# Side-chain replacements in a nanobody designed against ThiS

The target is ThiS, a small sulfur-carrier protein of thiamine biosynthesis, from an unclassified Syntrophus.

Target sequence: MIEGDDLTVDGLLECLIVRYGPQMAEELMDDGGLRKGLALLVNGRNVLSLPEKFETPLQEGDEVIVTIIVAGG

Starting nanobody (VHH) sequence: QVQLVESGGGSVQAGGSLRLSCAASGKTFSIDLVGWFRQAPGKEREGVAALITAGGITYYADSVKGRFTVSLDNAKNTVYLQMNSLKPEDTALYYCAAYELPVLPGLTIRISEYWGQGTQVTVSA

The two are predicted to dock like this:
Amino acid sequence: MIEGDDLTVDGLLECLIVRYGPQMAEELMDDGGLRKGLALLVNGRNVLSLPEKFETPLQEGDEVIVTIIVAGG
Amino acid sequence: QVQLVESGGGSVQAGGSLRLSCAASGKTFSIDLVGWFRQAPGKEREGVAALITAGGITYYADSVKGRFTVSLDNAKNTVYLQMNSLKPEDTALYYCAAYELPVLPGLTIRISEYWGQGTQVTVSA
């Protein structure tokens, strides 16, 4: 959730799920991970490309986007 | 502008209790996540407790679990950290942080993060 002095991507996802309920969890998660077909971007970079992945710390001004990997227009 | 001001620190003997407060002021905002952190001299800052406001879900560092309790008074925009059974190793500068996590169109979240100045807690053996 919080590591060192920062909120992490996992912490953000948990906050969203708690705030919006189990429907949000079903839309975002599959078998304990991010739902297949979705990408999570931190400042435009795929979280899976980051060294710490879902434990990546987030800071003031960071932007997290959840989007579809496969372009459907 | 949002400002966080910690208070309630001080000196106490081991086994004692303190209640820290973190008051938010400024323009109205919705706090989504609150964290308490501490930094002892010569050490890295560490997370102590966190609260997800929507569900009242709390998290604690193993070193403080069972001794510390975090809570929020929404009417006062004030976060509390109740610290019981204090130990000398709890001696540190304690900070609160608040996060706004608004969900924008396209499932975009822009992080807003606010920090207090810190309040000193000193626990004597």
């Amino acid at each position: 959730m919080i590591e060192g002095d920062d909120l992490t991507v996992d912490g953000l996802l948990e906050c969203l799920i708690v705030r919006y309920g189990p429907q949000m969890a079903e839309e975002l998660m599959d078998d304990g991970g991010l739902r297949k077909g979705l990408a999570l971007l931190v400042n435009g970079r795929n979280v899976l490309s980051l060294p710490e992945k879902f434990e990546t710390p987030l800071q003031e001004g960071d932007e997290v986007i959840v989007t579809i990997i496969v372009a459907g227009g | 502008q949002v400002q966080l001001v910690e208070s309630g620190g001080g000196s106490v003997q081991a086994g004692g209790s303190l209640r820290l407060s973190c008051a938010a002021s400024g323009k109205t905002f919705s706090i989504d996540l609150v964290g308490w952190f501490r930094q002892a001299p010569g050490k890295e800052r560490e997370g102590v407790a966190a609260l997800i406001t929507a569900g009242g879900i709390t998290y604690y560092a193993d070193s403080v679990k069972g001794r510390f309790t975090v809570s929020l008074d929404n009417a006062k925009n004030t976060v509390y950290l109740q610290m019981n059974s204090l130990k000398p190793e709890d001696t540190a500068l304690y900070y609160c942080a608040a996060y706004e996590l608004p969900v924008l169109p396209g499932l975009t979240i822009r992080i807003s993060e606010y920090w207090g100045q810190g309040t000193q807690v000193t626990v004597s053996a």

The site comprises the target's N-terminal loop (M1 to L7), helical residues between L12 and L28, and a loop (L58 to E60) leading into a strand (G61 to V66). Numbering is sequential along each chain and follows no antibody scheme. All structures and binding changes described here are computational predictions, not experimental observations.

Replacements are always in the binder. Each variant is built from and compared with the running best, initially the starting design.

## 1. I52W/L107F/I111H

Introduced into the binder, I52W/L107F/I111H gives a predicted affinity that is compromised. Beforehand, I52 in CDR2 rests against target M1, E14, C15 and V18. In CDR3, L107 meets target V66, and I111 lies against target L12, L58, Q59 and D62. The variant cannot be placed reliably. Tryptophan may crowd its site, or histidine may be too polar for its leucine neighbours, but the effects are not separated.

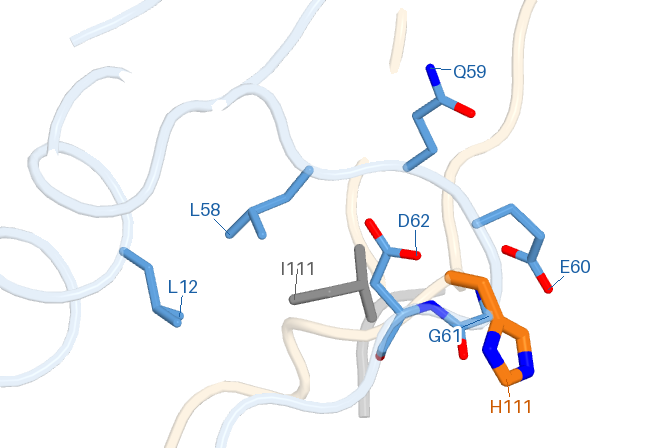
I111H near target L12, L58 and D62, laid onto the earlier pose, with the old side chain gray, the new one orange and target residues blue. Dashes in these pictures mark polar contacts in a single prediction; the description keeps to bonds found in a majority of the models.

## 2. Y59F/Y99L

The Y59F/Y99L variant is predicted to be the weaker binder. Y59 in CDR2 touches target M1 and E14 and hydrogen-bonds to the latter, while Y99 in CDR3 contacts target L7. No dependable binding mode emerges. Phenylalanine lacks the hydroxyl for the E14 bond and leucine lacks the aromatic ring, so either could contribute.

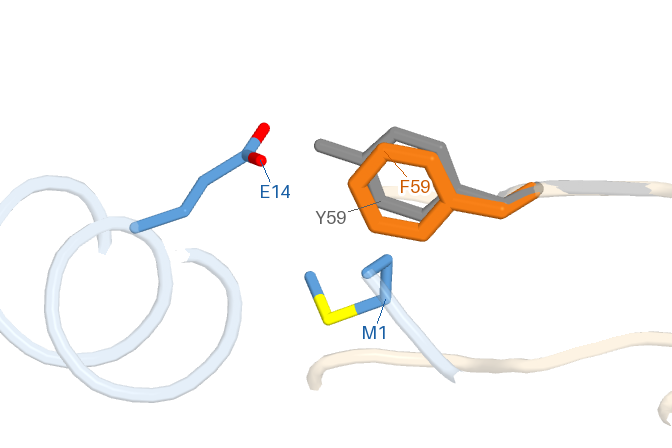
Y59F beside target M1 and E14, laid onto the earlier pose.

## 3. I109F/S112N

The model's reading of I109F/S112N is a loss in affinity. I109 in CDR3 nestles among target L12, L16 and V64 and pairs with the V64 backbone, whereas S112 only grazes target E60. The variant's position is uncertain. A ring too bulky for this hydrophobic site is a plausible cause, although S112N cannot be excluded.

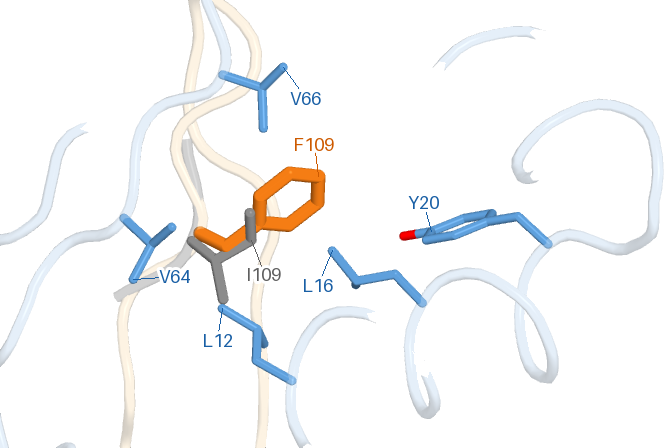
I109F among target L12, L16, Y20, V64 and V66.

## 4. Y99V

Y99V, compared with the running best, produces looser predicted binding. With no credible complex to inspect, the explanation is inferred: valine is probably too short to cover target L7 as tyrosine does, and it offers no hydroxyl to the surrounding loop. This single replacement shows that the prediction depends on position 99.

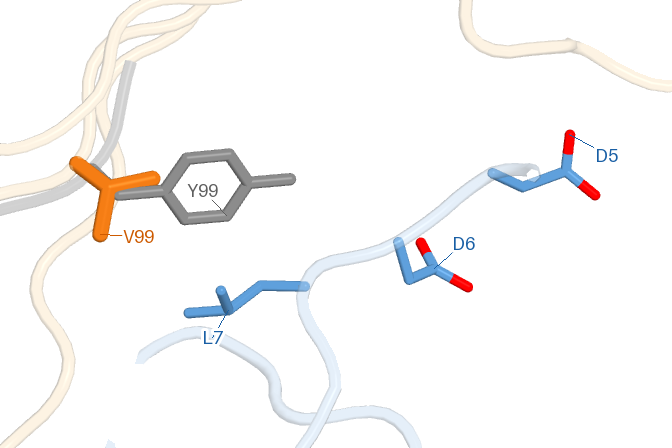
Y99V near target D5, D6 and L7.

## 5. I57G/I111Y

The computed outcome of I57G/I111Y for engagement of the target is a loss. Glycine removes the CDR2 side chain that touches target V18. Tyrosine adds bulk where the binder's backbone hydrogen-bonds to target G61 and D62. Either might explain why the model finds no convincing arrangement.

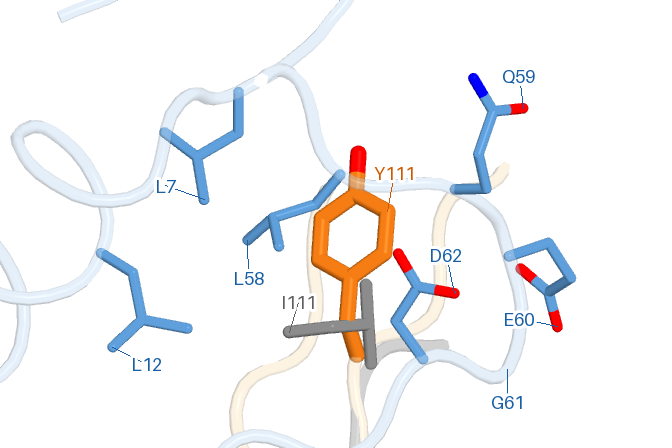
I111Y beside target L7, L12 and L58 to D62.

## 6. T53V/L101M/L107F

Introduced into the binder, T53V/L101M/L107F gives a predicted affinity that is improved, and this variant becomes the running best. Position 53 in CDR2 has no persistent target contact before or after. M101 in CDR3 retains the leucine's contacts with target L7, L12 and C15 and its backbone hydrogen bond to target R19.

F107 keeps its contact and backbone pairing with target V66 and also reaches the hydrophobic target residues M24 and L28. Elsewhere, an unfavourable approach of binder E113 to target D6 disappears. This comparison cannot assign the gain to any one replacement.

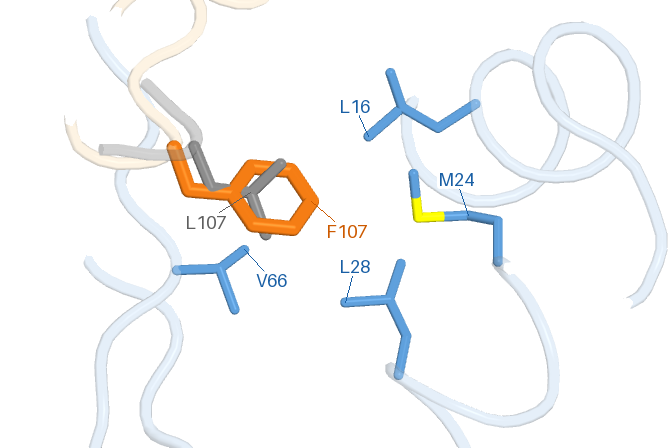
L107F near target L16, M24, L28 and V66.

## 7. I111R

The I111R variant is predicted to be much the weaker binder and has no well-defined placement. I111 lies against target L58, Q59 and D62 and pairs with the G61 and D62 backbone. Despite the acidic residues nearby, a long, charged side chain apparently suits this spot poorly, perhaps because it disturbs that pairing.

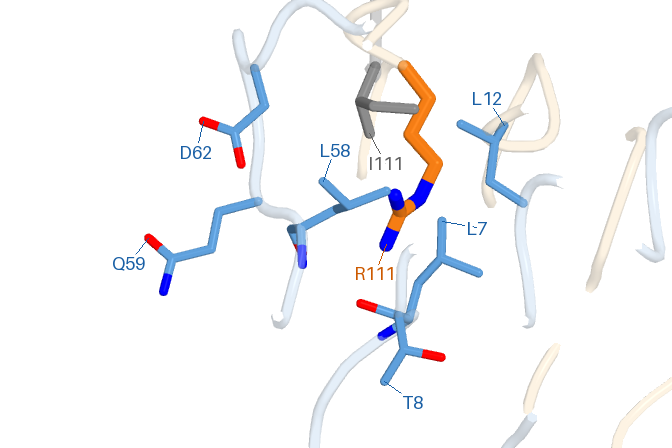
I111R near target L7, L12, L58, Q59 and D62, laid onto the earlier pose.

## 8. F107L

The model's reading of F107L is no real difference in affinity, and F107 is retained. Leucine preserves the interactions with target V66 but loses M24 and L28, and binder E113 again approaches target D6. The ring's extra contacts therefore seem to add little. The gain in variant 6 more likely comes from T53V, L101M or both, though their contacts do not explain it.

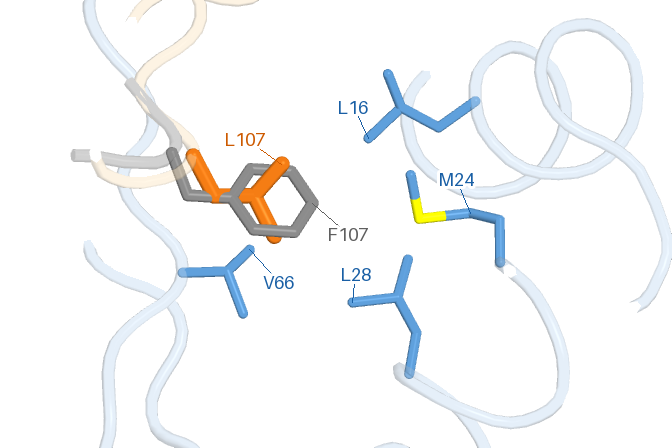
F107L near target L16, M24, L28 and V66.

## 9. M101L/I111P

M101L/I111P, compared with the running best, produces far looser predicted binding, with no reliable orientation on the target. Leucine at 101 already met target L7, L12 and C15 in the starting design. Proline is the stronger suspect, since it lacks an amide hydrogen and could break the backbone pairing with target G61 and D62.

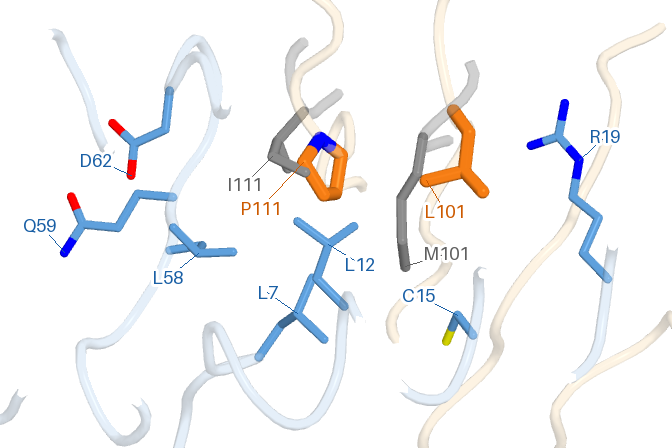
M101L/I111P with target L7, L12, C15, R19, L58 and D62, laid onto the earlier pose.

## 10. F107G/I111E

The computed outcome of F107G/I111E for engagement of the target is a large loss. The complex is left unresolved. Glycine removes the side chain covering target M24, L28 and V66 and may make CDR3 floppier. Glutamate brings negative charge close to target E60 and D62. Both are plausible liabilities.

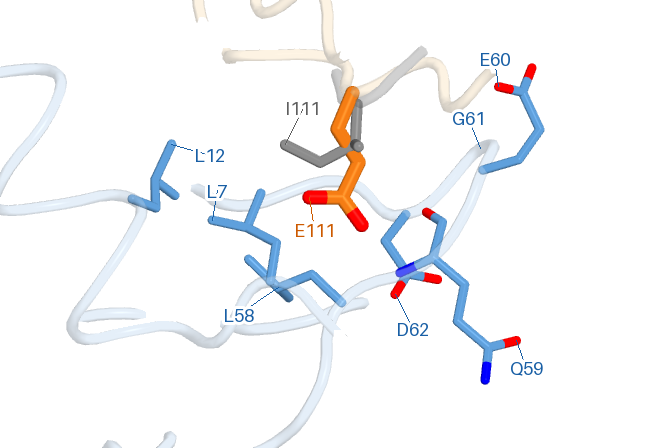
I111E beside target L12, L58, E60 and D62, laid onto the earlier pose.

## 11. E113S

Introduced into the binder, E113S gives a predicted affinity that is improved, making this the running best. Serine, near the end of CDR3, keeps the backbone hydrogen bond to target E60 but gives up the glutamate's side-chain interactions with that residue. Binder I109 also loses touch with target L16. Since contacts are only lost, the benefit may come from removing a negative charge beside an acidic surface.

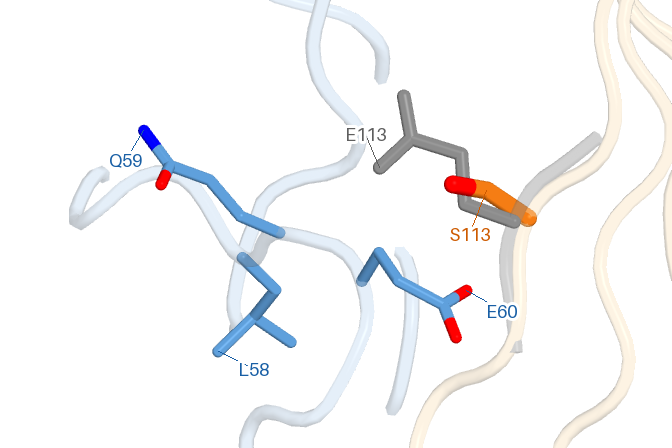
E113S beside target L58, Q59 and E60.

## 12. D32A/G106A

The D32A/G106A variant is predicted to be a much weaker binder, and its docking is uncertain. Alanine cannot form the salt bridge between D32 in CDR1 and target R19. G106 only brushes target I65 and V66, but glycine may allow CDR3 a shape that alanine resists. The two explanations cannot be distinguished here.

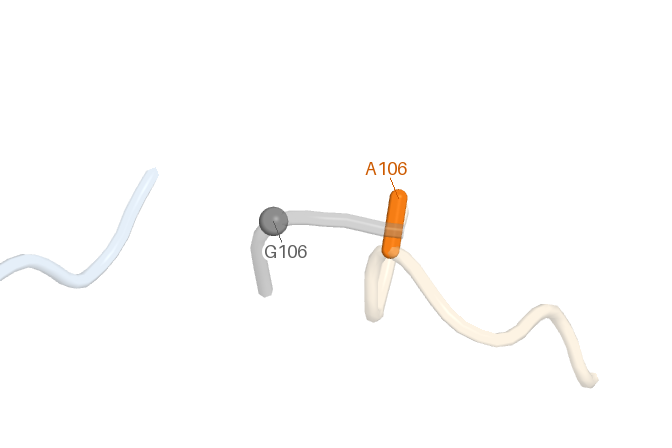
G106A laid onto the earlier pose, with no target residue close enough to be drawn.

## 13. F107W/S113T

The model's reading of F107W/S113T is a large loss in affinity. W107 keeps target M24 and V66, including the backbone pairing, but loses L28. T113 keeps its hydrogen bond to target E60 and adds side-chain contact, while binder I109 regains target L16. These modest changes do not explain so large a drop, although the bigger ring may fit poorly.

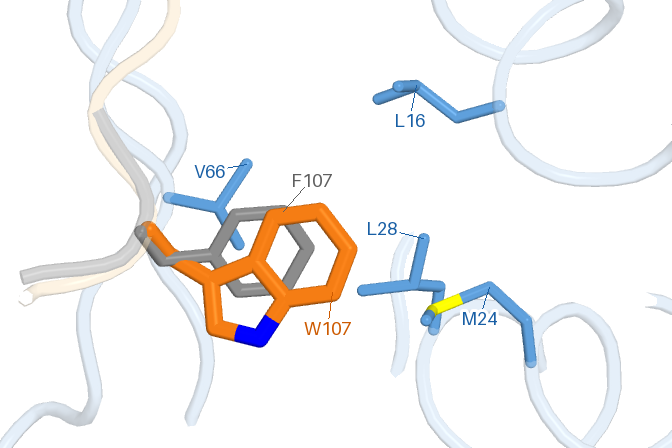
F107W near target L16, M24, L28 and V66.

## 14. D32E/L33Y

D32E/L33Y, compared with the running best, produces far looser predicted binding. The model settles on no trustworthy complex. Glutamate preserves the charge facing target R19, but its extra length may misalign the salt bridge. Tyrosine may overfill the space that L33, also in CDR1, occupies against target M1, L7 and C15.

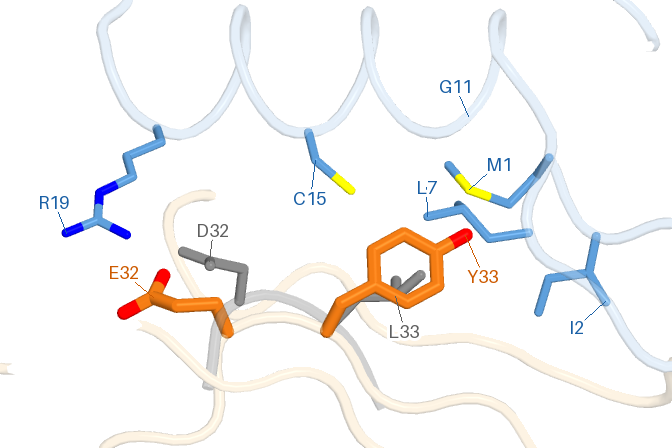
D32E/L33Y with target M1, I2, L7, C15 and R19, laid onto the earlier pose.

## 15. F29D/I111V

The computed outcome of F29D/I111V for engagement of the target is an improvement, and both replacements are carried forward. Position 29 in CDR1 makes no lasting target contact in either form. V111 loses side-chain contact with target L58 and D62 but keeps the backbone bonds to G61 and D62. Binder I109 gains target L12 and L16, while framework R45 loses its salt bridge to target D5.

Valine favours strand geometry, and its smaller size may let I109 settle more deeply. An indirect contribution from F29D remains possible.

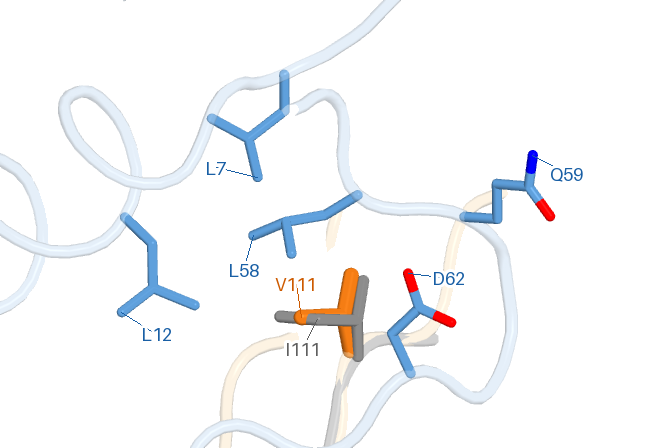
I111V near target L7, L12, L58, Q59 and D62.

## 16. Y59M/F107L/V111A

Introduced into the binder, Y59M/F107L/V111A gives a predicted affinity that is severely compromised, and no clear binding mode remains. Methionine cannot reproduce the tyrosine's hydrogen bond to target E14, and alanine may support pairing with target G61 and D62 less well than valine. F107L alone was neutral in variant 8, which points toward the other two replacements.

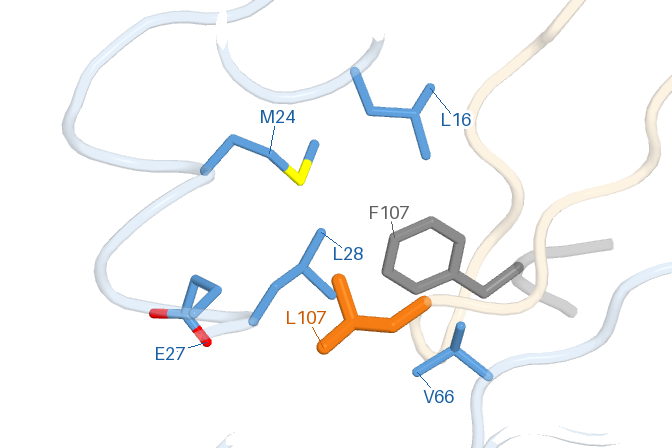
F107L near target L16, M24, E27, L28 and V66.

## 17. L33F/G106E

The L33F/G106E variant is predicted to be by far the weaker binder. F33 keeps target M1, L7 and C15 and adds I2, while E106, like the glycine, only skims target I65 and V66. However, binder F37 loses target I2, binder I52 loses target M1, and binder I109 loses target L16. The ring may gain its contact by displacing neighbours, or replacing glycine may distort CDR3.

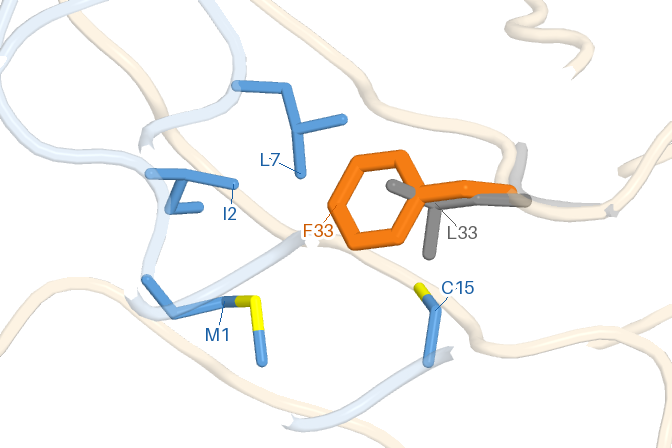
L33F among target M1, I2, L7 and C15.

## 18. Y99I/R110H/S112K

The model's reading of Y99I/R110H/S112K is a large loss in affinity, with the variant's placement in doubt. In the running best, Y99 touches target L7 and hydrogen-bonds to target D6 and the L7 backbone, bonds that an isoleucine side chain cannot make. R110 lies against target E63, and S112 has only marginal contact with target E60. Loss of the tyrosine fits variant 4, but the other replacements may contribute.

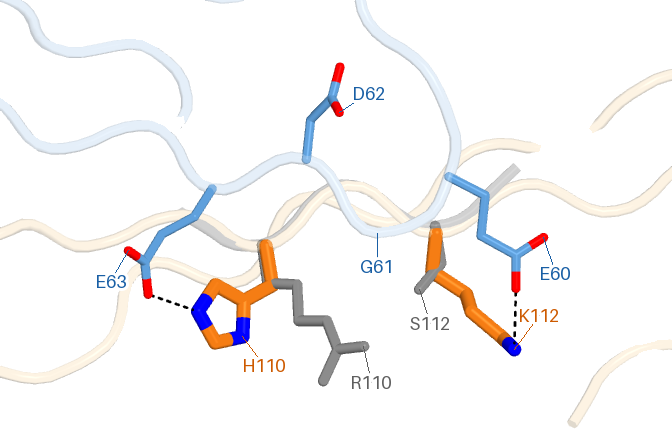
R110H/S112K beside target E60, G61, D62 and E63.

## The resulting design and what the predictions favor

The overall best is variant 15, which carries F29D/T53V/L101M/L107F/I111V/E113S. Its predicted binding is far better than that of the starting design, and the modelled interface is moderately confident.

Final sequence: QVQLVESGGGSVQAGGSLRLSCAASGKTDSIDLVGWFRQAPGKEREGVAALIVAGGITYYADSVKGRFTVSLDNAKNTVYLQMNSLKPEDTALYYCAAYEMPVLPGFTIRVSSYWGQGTQVTVSA

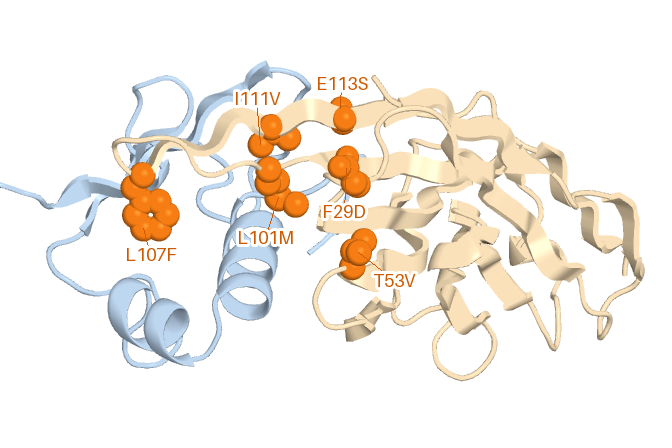
The whole final complex, with the target pale blue, the binder pale orange and side chains that differ from the start as orange spheres.

The predictions favor a CDR3 whose backbone pairs with the target strand, through binder positions 107, 109 and 111. The preferred side chains are phenylalanine or leucine at 107, isoleucine at 109 against target L12, L16 and V64, and a compact, branched hydrophobic residue at 111. M101 covers target L7, L12 and C15, tyrosine is favored at 99 beside target D6 and L7, and serine is preferred to glutamate at 113 near target E60.

Elsewhere, the best design retains binder D32 opposite target R19, Y59 bonded to target E14, and aliphatic L33 and I52 against target M1 and C15. The clearest changes to avoid are arginine at 111 and valine at 99. Larger rings at 33, 52 and 109, tryptophan at 107, proline or glutamate at 111, and replacement of D32, Y59 or G106 also appear unfavourable, although that evidence comes only from combined replacements.